# A minibinder at the surface of a thiol:disulfide interchange protein

The surface covered by this binder was a patch of helices and loops on a thiol:disulfide interchange protein from Alteromonadaceae. The helices presented a proline and histidines, while the loops offered aromatic rings, a methionine and positively charged arginines. The binder was a helical miniprotein of 71 residues.

Target sequence, which may be one domain of the protein: MKKLTSLLFALVLFPLAACAEQFKEGTHYTVLAKAATAQPEVKEFFSFYCPHCYSFEPIVAKIKQDLPADASFKKSHVDFMPRNNKPVAQGLGKSLAALELLKAEDAGVAAIFNHLHKDKKRFASMAEVRDVVVNKAGVEPTKYDSAYNSFMAAGRANQMQTEQRSFNIRSVPTFIVNGKYQIELGSVKSEEEYVALVKFLLNKK

Starting binder: MSAFERMSREDQVRLILSLIRKAGLMNGYNFQYNPFIDYIRERLYEEFGVEPDDDELWDYYSDVFYYVANQ

In silico complex, binder last:
């Protein structure tokens, strides 16, 4: 009785002293007043026009590579960038949705980002975005057009805009884990630290 | 031609970076797109009489970002 009580007391004190969290609320992430998602999820709010989003793609690739099997990574395109071309800002979300349906997201995302940031070209219209997806990502034109004009792509694009408003997204990139934990960008420095932070948040309730 | 337009691109970028730092628009190398555009449009007009369009302002935003990121 006394030895078991002393061991239990020592175990309780010792784990509490050793359980200081590696990542801290207010420093590495904030907690949103929202219900957690049913499945583990990393969501990136972004724009293809965003230079910071483009530079973050190696980190995104590492996060996706190291995701637990039951977790997903989802991109959500914002409509406030480019500022002077709302049809392109919104249409890029629909292009992303089409690429998701076609299982061509990685190639299409890379092609669109490279057009803007590597090649330093803009889009005057969604026809120019289509040309990049077809010619640089190798997506078959008829399949792209069918997916882009589908009810499912339109619904997914509308969901991106609803999410932008619901989460009050005003800057990109913004990472939300489990619909509840917003990552503080710049709180960590390396790809490995970002992956560790994401895994930490994915395991939080 | 204004003093700003006579600057090299690198000097234009350094000037714009100094302006957004003074305004408190940076957090490390993070700065929001719409506040940047609105502020820099106003500053370039008031200090130099220059009125860049939104495409030119996006080019400045992009160039300032990559300048900071490559430091």
């Amino acid at each position: 009785m006394k030895k078991l009580t002393s061991l239990l007391f020592a175990l309780v004190l010792f784990p509490l002293a050793a359980c200081a969290e590696q990542f801290k609320e207010g420093t590495h992430y904030t907690v949103l007043a929202k219900a957690a998602t049913a499945q583990p999820e990393v969501k990136e709010f972004f724009s293809f026009y965003c230079p910071h989003c483009y530079s973050f793609e190696p980190i995104v690739a590492k996060i996706k590579q190291d995701l637990p099997a039951d977790a997903s990574f989802k991109k959500s395109h914002v409509d406030f960038m480019p500022r002077n071309n709302k049809p392109v800002a919104q249409g890029l979300g629909k292009s992303l949705a089409a690429l998701e349906l076609l299982k061509a997201e990685d190639a299409g995302v890379a092609a669109i980002f490279n057009h803007l940031h590597k090649d330093k070209k803009r889009f005057a219209s969604m026809a120019e975005v289509r040309d990049v997806v077809v010619n640089k990502a190798g997506v078959e034109p008829t399949k792209y057009d069918s997916a882009y004009n589908s009810f499912m792509a339109a619904g997914r694009a509308n969901q991106m805009q609803t999410e932008q408003r619901s989460f009050n997204i005003r800057s990109v990139p913004t990472f939300i884990v489990n619909g509840k934990y917003q990552i503080e960008l710049g709180s960590v420095k390396s790809e490995e630290e970002y992956v560790a932070l994401v895994k930490f948040l994915l395991n939080k309730k | 031609m204004s003093a700003f337009e006579r600057m090299s691109r690198e000097d234009q970028v350094r000037l714009i970076l100094s302006l957004i730092r003074k305004a408190g628009l940076m957090n490390g190398y993070n700065f929001q797109y719409n506040p940047f555009i609105d502020y820099i449009r106003e500053r370039l007009y008031e200090e130099f009489g220059v009125e860049p369009d939104d495409d030119e302002l996006w080019d400045y935003y992009s160039d300032v970002f990559y300048y900071v990121a490559n430091q």

All structures and outcomes here were predicted computationally, and none was verified by experiment.

At the start, the binder's third helix lay against target Tyr49, Pro51, His117 and Arg122. Its second helix met target Met81 and Arg83, and the preceding loop reached target His52 and Ser171. Each candidate was made from the best design so far, called the reference, and compared with it.

## The third helix against target Tyr49, Pro51 and Arg122

The first candidate had tyrosine in place of binder Trp58, which had hydrogen-bonded to the backbone of target Tyr49 and rested against Tyr49, Leu116 and Arg122. The mutation was predicted to stabilize the complex, and this candidate became the reference. Tyrosine preserved both the bond and the packing with target Tyr49, and touched Met81 instead of Leu116 and Arg122. Its smaller ring, tipped with a hydroxyl, may have fitted more comfortably while still offering a hydrogen bond.

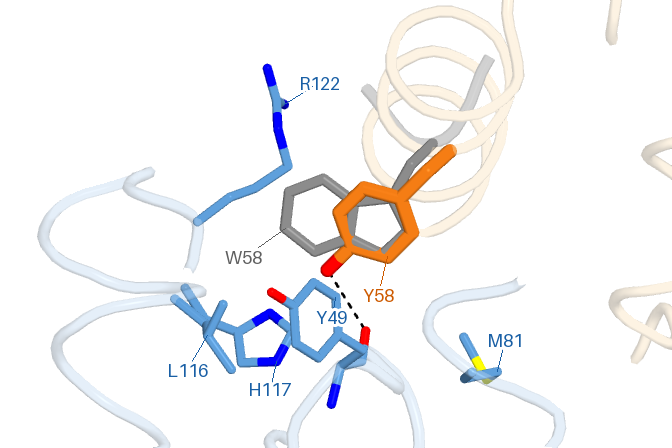
Tyrosine in place of binder Trp58, with the old side chain gray, the new one orange, and target Tyr49, Met81, Leu116, His117 and Arg122 blue. These views use one predicted model apiece and draw its polar contacts as dashes; the text goes by what most predictions agree on, which may be fewer bonds.

Next came glutamine in place of binder Asp55 and leucine in place of Tyr66. The aspartate had formed a salt bridge with target Arg122 and a hydrogen bond with Asn84, while the tyrosine had lain on target Pro51 and hydrogen-bonded to His117. Together they were predicted to destabilize the complex greatly, and both were dropped. The binder could not be placed reliably, so no new contacts could be read. Losing the charge, the ring or both could have been responsible.

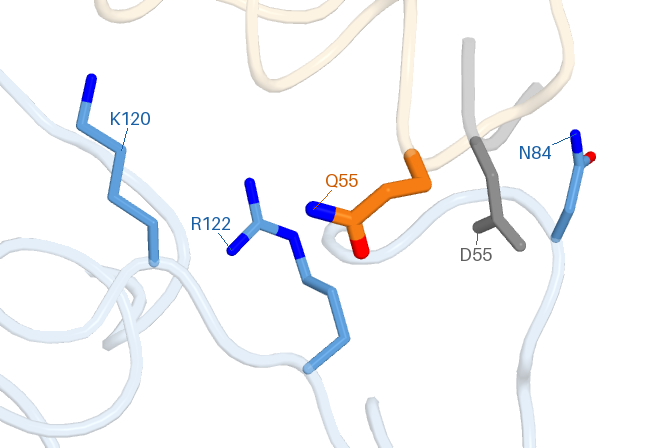
Glutamine in place of binder Asp55, near target Asn84, Lys120 and Arg122.

Isoleucine was then tried in place of binder Tyr61, another ring resting on target Pro51. A large destabilization was predicted, and the reference stood. No dependable arrangement emerged, but a short, branched side chain plausibly could not replace the flat aromatic face, which is a good partner for a proline ring.

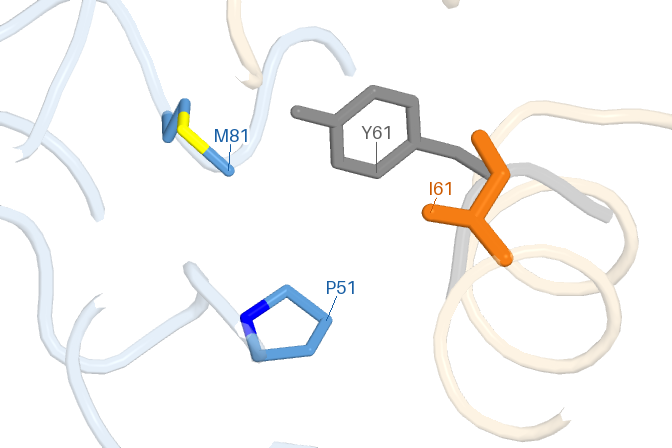
Isoleucine in place of binder Tyr61, beside target Pro51 and Met81.

## The loop and second helix, with partners in the third

Another candidate carried glutamate in place of binder Gln32, a loop residue touching target Ser171. It was predicted to stabilize the complex and became the reference. The glutamate touched the same serine, so contacts alone did not explain the gain. A negative charge may have suited the neighborhood of target Arg170.

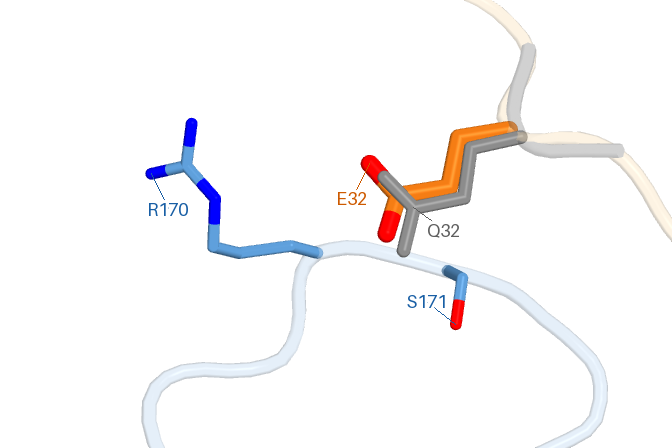
Glutamate in place of binder Gln32, with target Arg170 and Ser171.

In the reference, binder Asn34 hydrogen-bonded to target Arg83. Tyrosine in its place was predicted to destabilize the complex and was not kept. The ring lay against target Phe80 and Arg83, and the tyrosine hydrogen-bonded to the Phe80 backbone. This added contact apparently did not make up for losing a compact polar partner for the arginine.

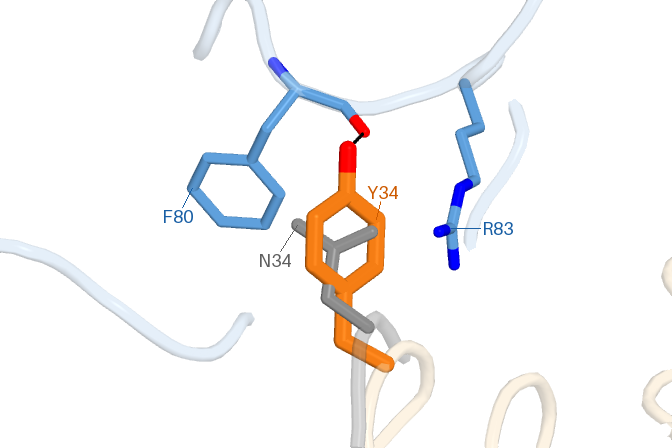
Tyrosine in place of binder Asn34, next to target Phe80 and Arg83.

Leucine in place of binder Asn30 was combined with glutamine in place of Asp55. The asparagine had hydrogen-bonded to target His52, and the aspartate had engaged target Asn84 and Arg122. The predicted complex was far less stable, so neither mutation stayed. Leucine touched target His52 and Leu185 without the hydrogen bond, and glutamine only grazed target Asn84 and Arg122. Binder Tyr58 gained contact with target Arg122, as did binder Tyr61 with target Met81. The lost polar interactions probably outweighed this packing. Both candidates containing Gln55 fared badly, which cast suspicion on it without isolating its effect.

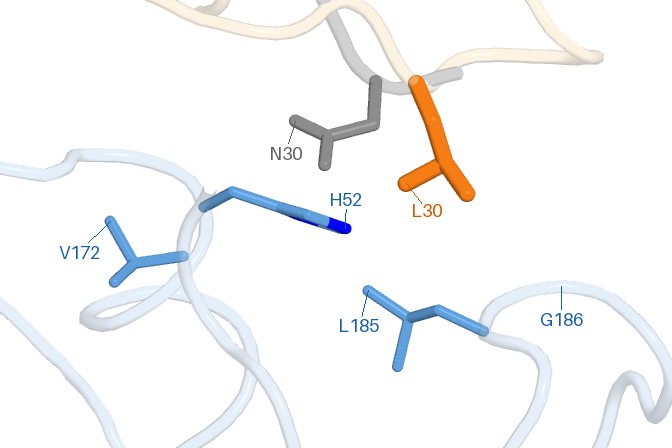
Leucine in place of binder Asn30, among target His52, Val172, Leu185 and Gly186.

The following candidate had alanine in place of binder Asn34 and phenylalanine in place of Tyr58. The old residues had hydrogen-bonded to target Arg83 and the Tyr49 backbone, respectively, and the tyrosine had also nestled against target Tyr49 and Met81. This pair was predicted to destabilize the complex severely and was discarded. The binder's position became uncertain. Neither new side chain could form a hydrogen bond, a likely cause, although the two losses could not be separated.

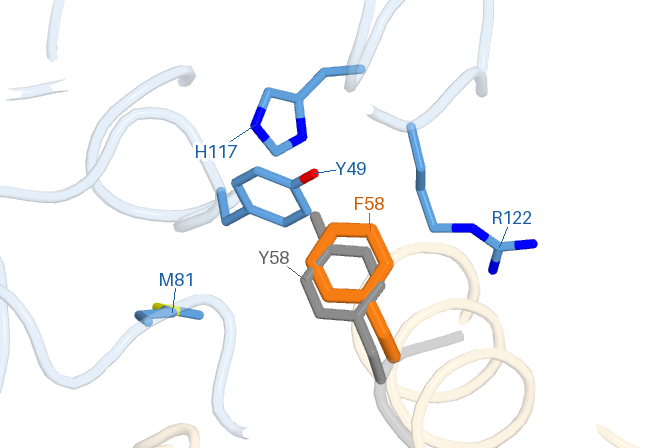
Phenylalanine in place of binder Tyr58, with target Tyr49, Met81, His117 and Arg122.

Isoleucine in place of binder Tyr33, which had leaned on target Met81, came with glutamate in place of binder Asp59, which had formed a salt bridge with target Arg122. The prediction was a strong destabilization, leaving the reference unchanged. The binder shifted on the surface. Isoleucine touched target Phe80 and Met81, and its backbone hydrogen-bonded to that of target Arg170. Glutamate met target Pro51 and paired with Lys120 instead of Arg122.

Elsewhere, binder Tyr29, Glu32 and Tyr58 gained contacts with target Gly186, Arg170 and Pro51, respectively, while binder Glu32, Asn34 and Asp54 lost theirs with target Ser171, Arg83 and Asn84. Either mutation may have pulled the interface out of register, since even a charge-preserving change can alter which partner an acid reaches.

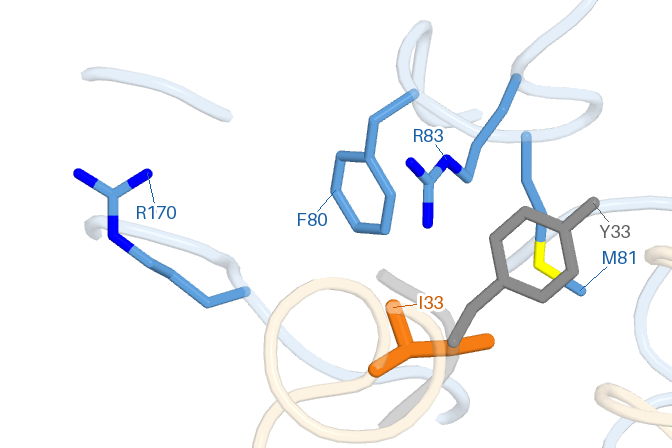
Isoleucine in place of binder Tyr33, near target Phe80, Met81, Arg83 and Arg170.

Asparagine was tried in place of binder Asp38, the salt-bridge partner of target Arg83. The change was predicted to destabilize the complex, and aspartate was retained. Asparagine made only marginal contact with the arginine. Because the two side chains were nearly the same size, the comparison pointed to charge as the useful property.

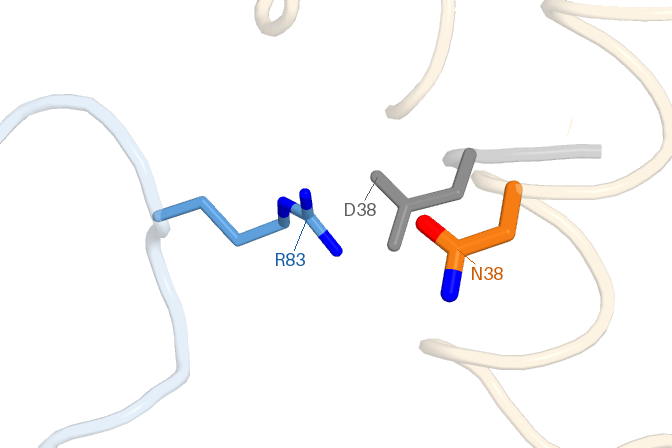
Asparagine in place of binder Asp38, beside target Arg83.

## The rings around target Met81

Binder Tyr33 and Tyr58 both touched target Met81, and the latter also held target Tyr49 through packing and a backbone hydrogen bond. With tryptophan in place of Tyr33 and aspartate in place of Tyr58, the complex was predicted to be much less stable, and the candidate was set aside. Its geometry was too uncertain to interpret. Tryptophan may have crowded the site, or aspartate may have been too short and polar to replace a ring.

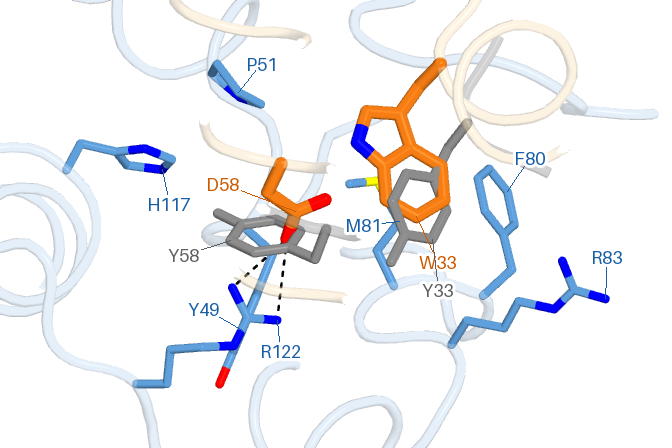
Tryptophan in place of binder Tyr33 and aspartate in place of Tyr58, with target residues including Tyr49, Phe80, Met81 and Arg122.

Tryptophan in place of binder Tyr33 was also paired with valine in place of Tyr58, altering the same partners of target Met81 and Tyr49. This too was predicted to destabilize the complex greatly, and both tyrosines stayed. Again there was no trustworthy placement. A small hydrophobic residue at position 58 thus offered no rescue, but the shared tryptophan could have accounted for both results.

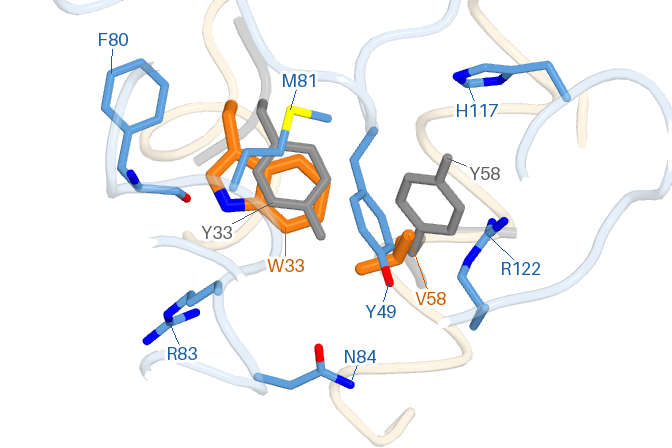
Valine in place of binder Tyr58 and tryptophan in place of Tyr33, with target residues including Tyr49, Phe80, Met81 and Arg83.

## The binder's loops and the surroundings of target Pro51

Threonine was put in place of binder Glu32, which had been touching target Ser171. Destabilization was predicted, so glutamate remained. Threonine kept the serine contact, and binder Tyr61 gained one with target Met81. Glutamate had now outperformed two neutral residues that touched the same serine, supporting the inference that its charge helped.

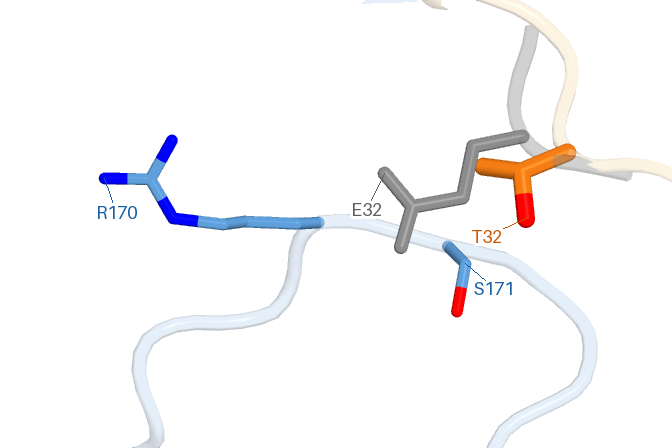
Threonine in place of binder Glu32, near target Arg170 and Ser171.

Phenylalanine in place of binder Tyr66 removed the hydroxyl from a residue that had rested on target Pro51 and hydrogen-bonded to His117. Predicted stability was essentially unchanged, and the reference kept its tyrosine. The new ring contacted target Pro51 and Tyr54. The hydrogen bond therefore seemed dispensable, or replaceable by packing, when a ring remained.

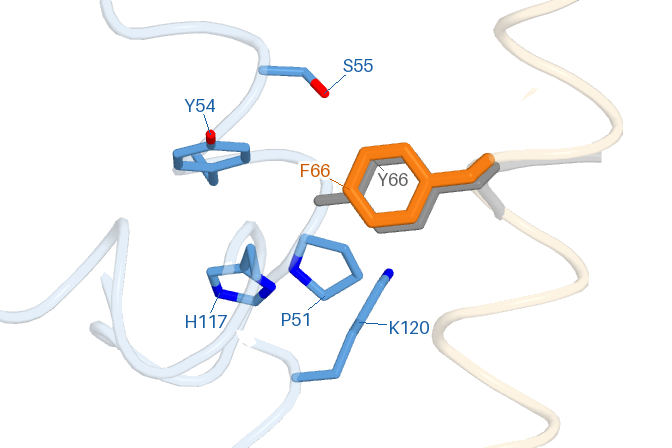
Phenylalanine in place of binder Tyr66, among target Pro51, Tyr54, Ser55, His117 and Lys120.

Valine in place of binder Tyr29 arrived with asparagine in place of Ser62. The tyrosine had no persistent target contact in the reference, and the serine only brushed target Pro51 and Lys120. The two mutations were predicted to stabilize the complex and were carried forward. Asparagine settled against target Pro51, while valine lightly touched target His52. Binder Glu32 also gained contact with target Arg170, and binder Tyr58 with target Arg122. Better filling beside the proline was a plausible reason, though a change in the loop could also have contributed.

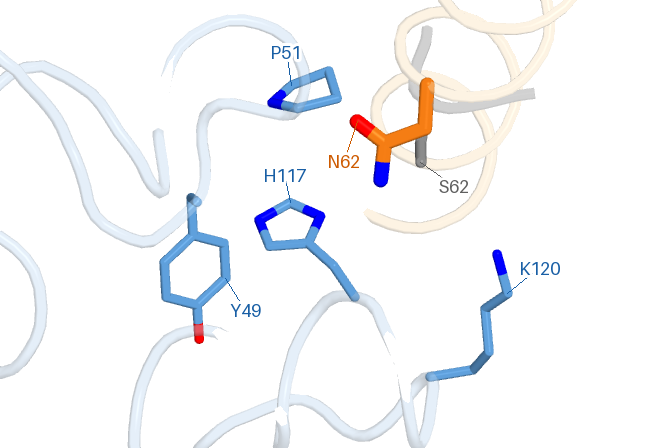
Asparagine in place of binder Ser62, with target Tyr49, Pro51, His117 and Lys120.

Methionine in place of binder Phe31 and alanine in place of binder Pro52 changed two loop residues that made no lasting contact with the target. This candidate was predicted to form a more stable complex and became the reference. Neither new residue engaged the target consistently. Binder Asp54 gained contact with target Arg83, and binder Glu32 lost contact with target Ser171. These changes did not clearly explain the benefit, which may have come through loop shape or flexibility.

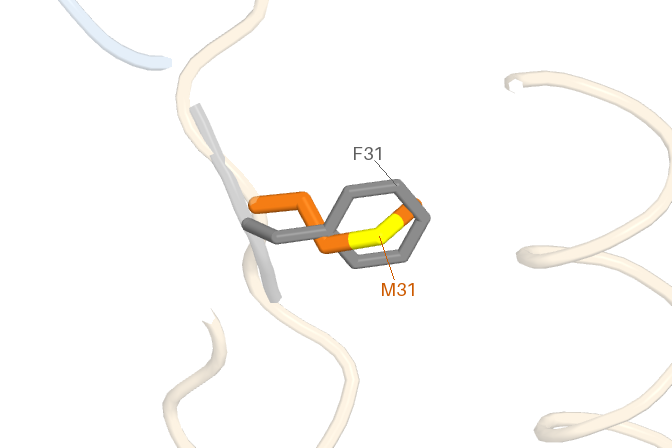
Methionine in place of binder Phe31, with no target residue near enough to be drawn.

Methionine in place of binder Asn62 was then combined with tyrosine in place of Phe65. Both old residues had touched target Pro51, and the phenylalanine had also reached target His52 and Ser55. A large predicted destabilization ruled the pair out. Methionine contacted target Pro51 and His117, and tyrosine kept the old ring's partners. However, binder Asp54 lost target Arg83, and binder Tyr58 lost target Met81. Extra bulk at either position may have disturbed the seating of the helix.

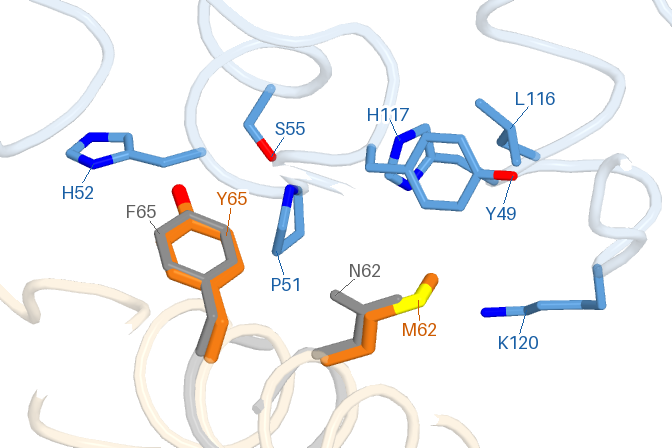
Tyrosine in place of binder Phe65 and methionine in place of Asn62, with target residues including Pro51, His52, Ser55 and His117.

## The second helix beyond the contact patch

Lysine was tried in place of binder Arg43, which had no regular partner on the target. The mutation was predicted to leave stability about the same and was not adopted. Lysine also stayed out of the interface, so exchanging one positive side chain for another probably mattered little.

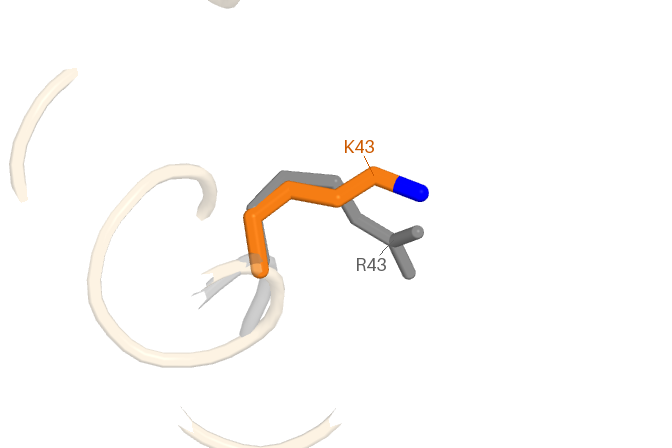
Lysine in place of binder Arg43, too far from the target for any of its residues to be drawn.

## The interface as a whole

The best design overall carried Val29, Met31, Glu32, Ala52, Tyr58 and Asn62. Its interface was modelled with confidence, and its complex was predicted to be far more stable than the starting one.

Final binder: MSAFERMSREDQVRLILSLIRKAGLMNGVNMEYNPFIDYIRERLYEEFGVEADDDELYDYYNDVFYYVANQ

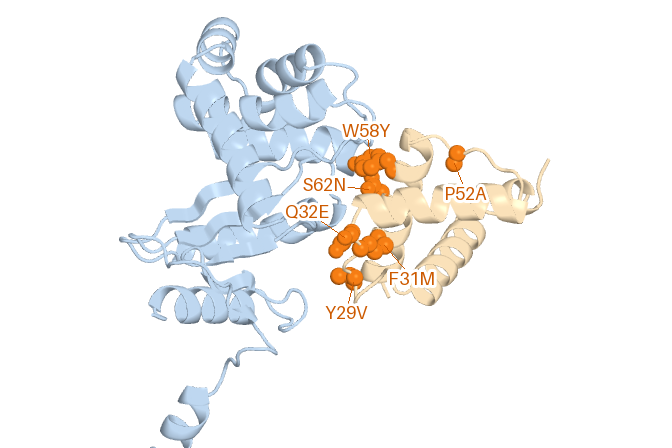
The whole final complex, with the target pale blue, the binder pale orange and the side chains that differ from the start as orange spheres.

Around target Pro51, the predictions favored aromatic rings at binder positions 61, 65 and 66, with a modestly sized asparagine at 62. Tyr61 had the clearest individual support, and position 66 accepted either tyrosine or phenylalanine. At binder position 58, they favored a tyrosine able to reach the backbone of target Tyr49, while binder Tyr33 covered target Phe80 and Met81.

Near the target's arginines, the predictions favored acidic and small polar side chains: binder Asp38 and Asn34 for target Arg83, binder Glu32 for target Arg170, and binder Asp55 and Asp59 for target Arg122, although those two aspartates were never changed alone. They disfavored neutralizing the acids, trading interface rings for smaller nonaromatic side chains, and enlarging positions 62 and 65 together. Candidates that gained packing while giving up the polar contacts of binder Asn30, Asn34 or Asp55 were also predicted to form less stable complexes.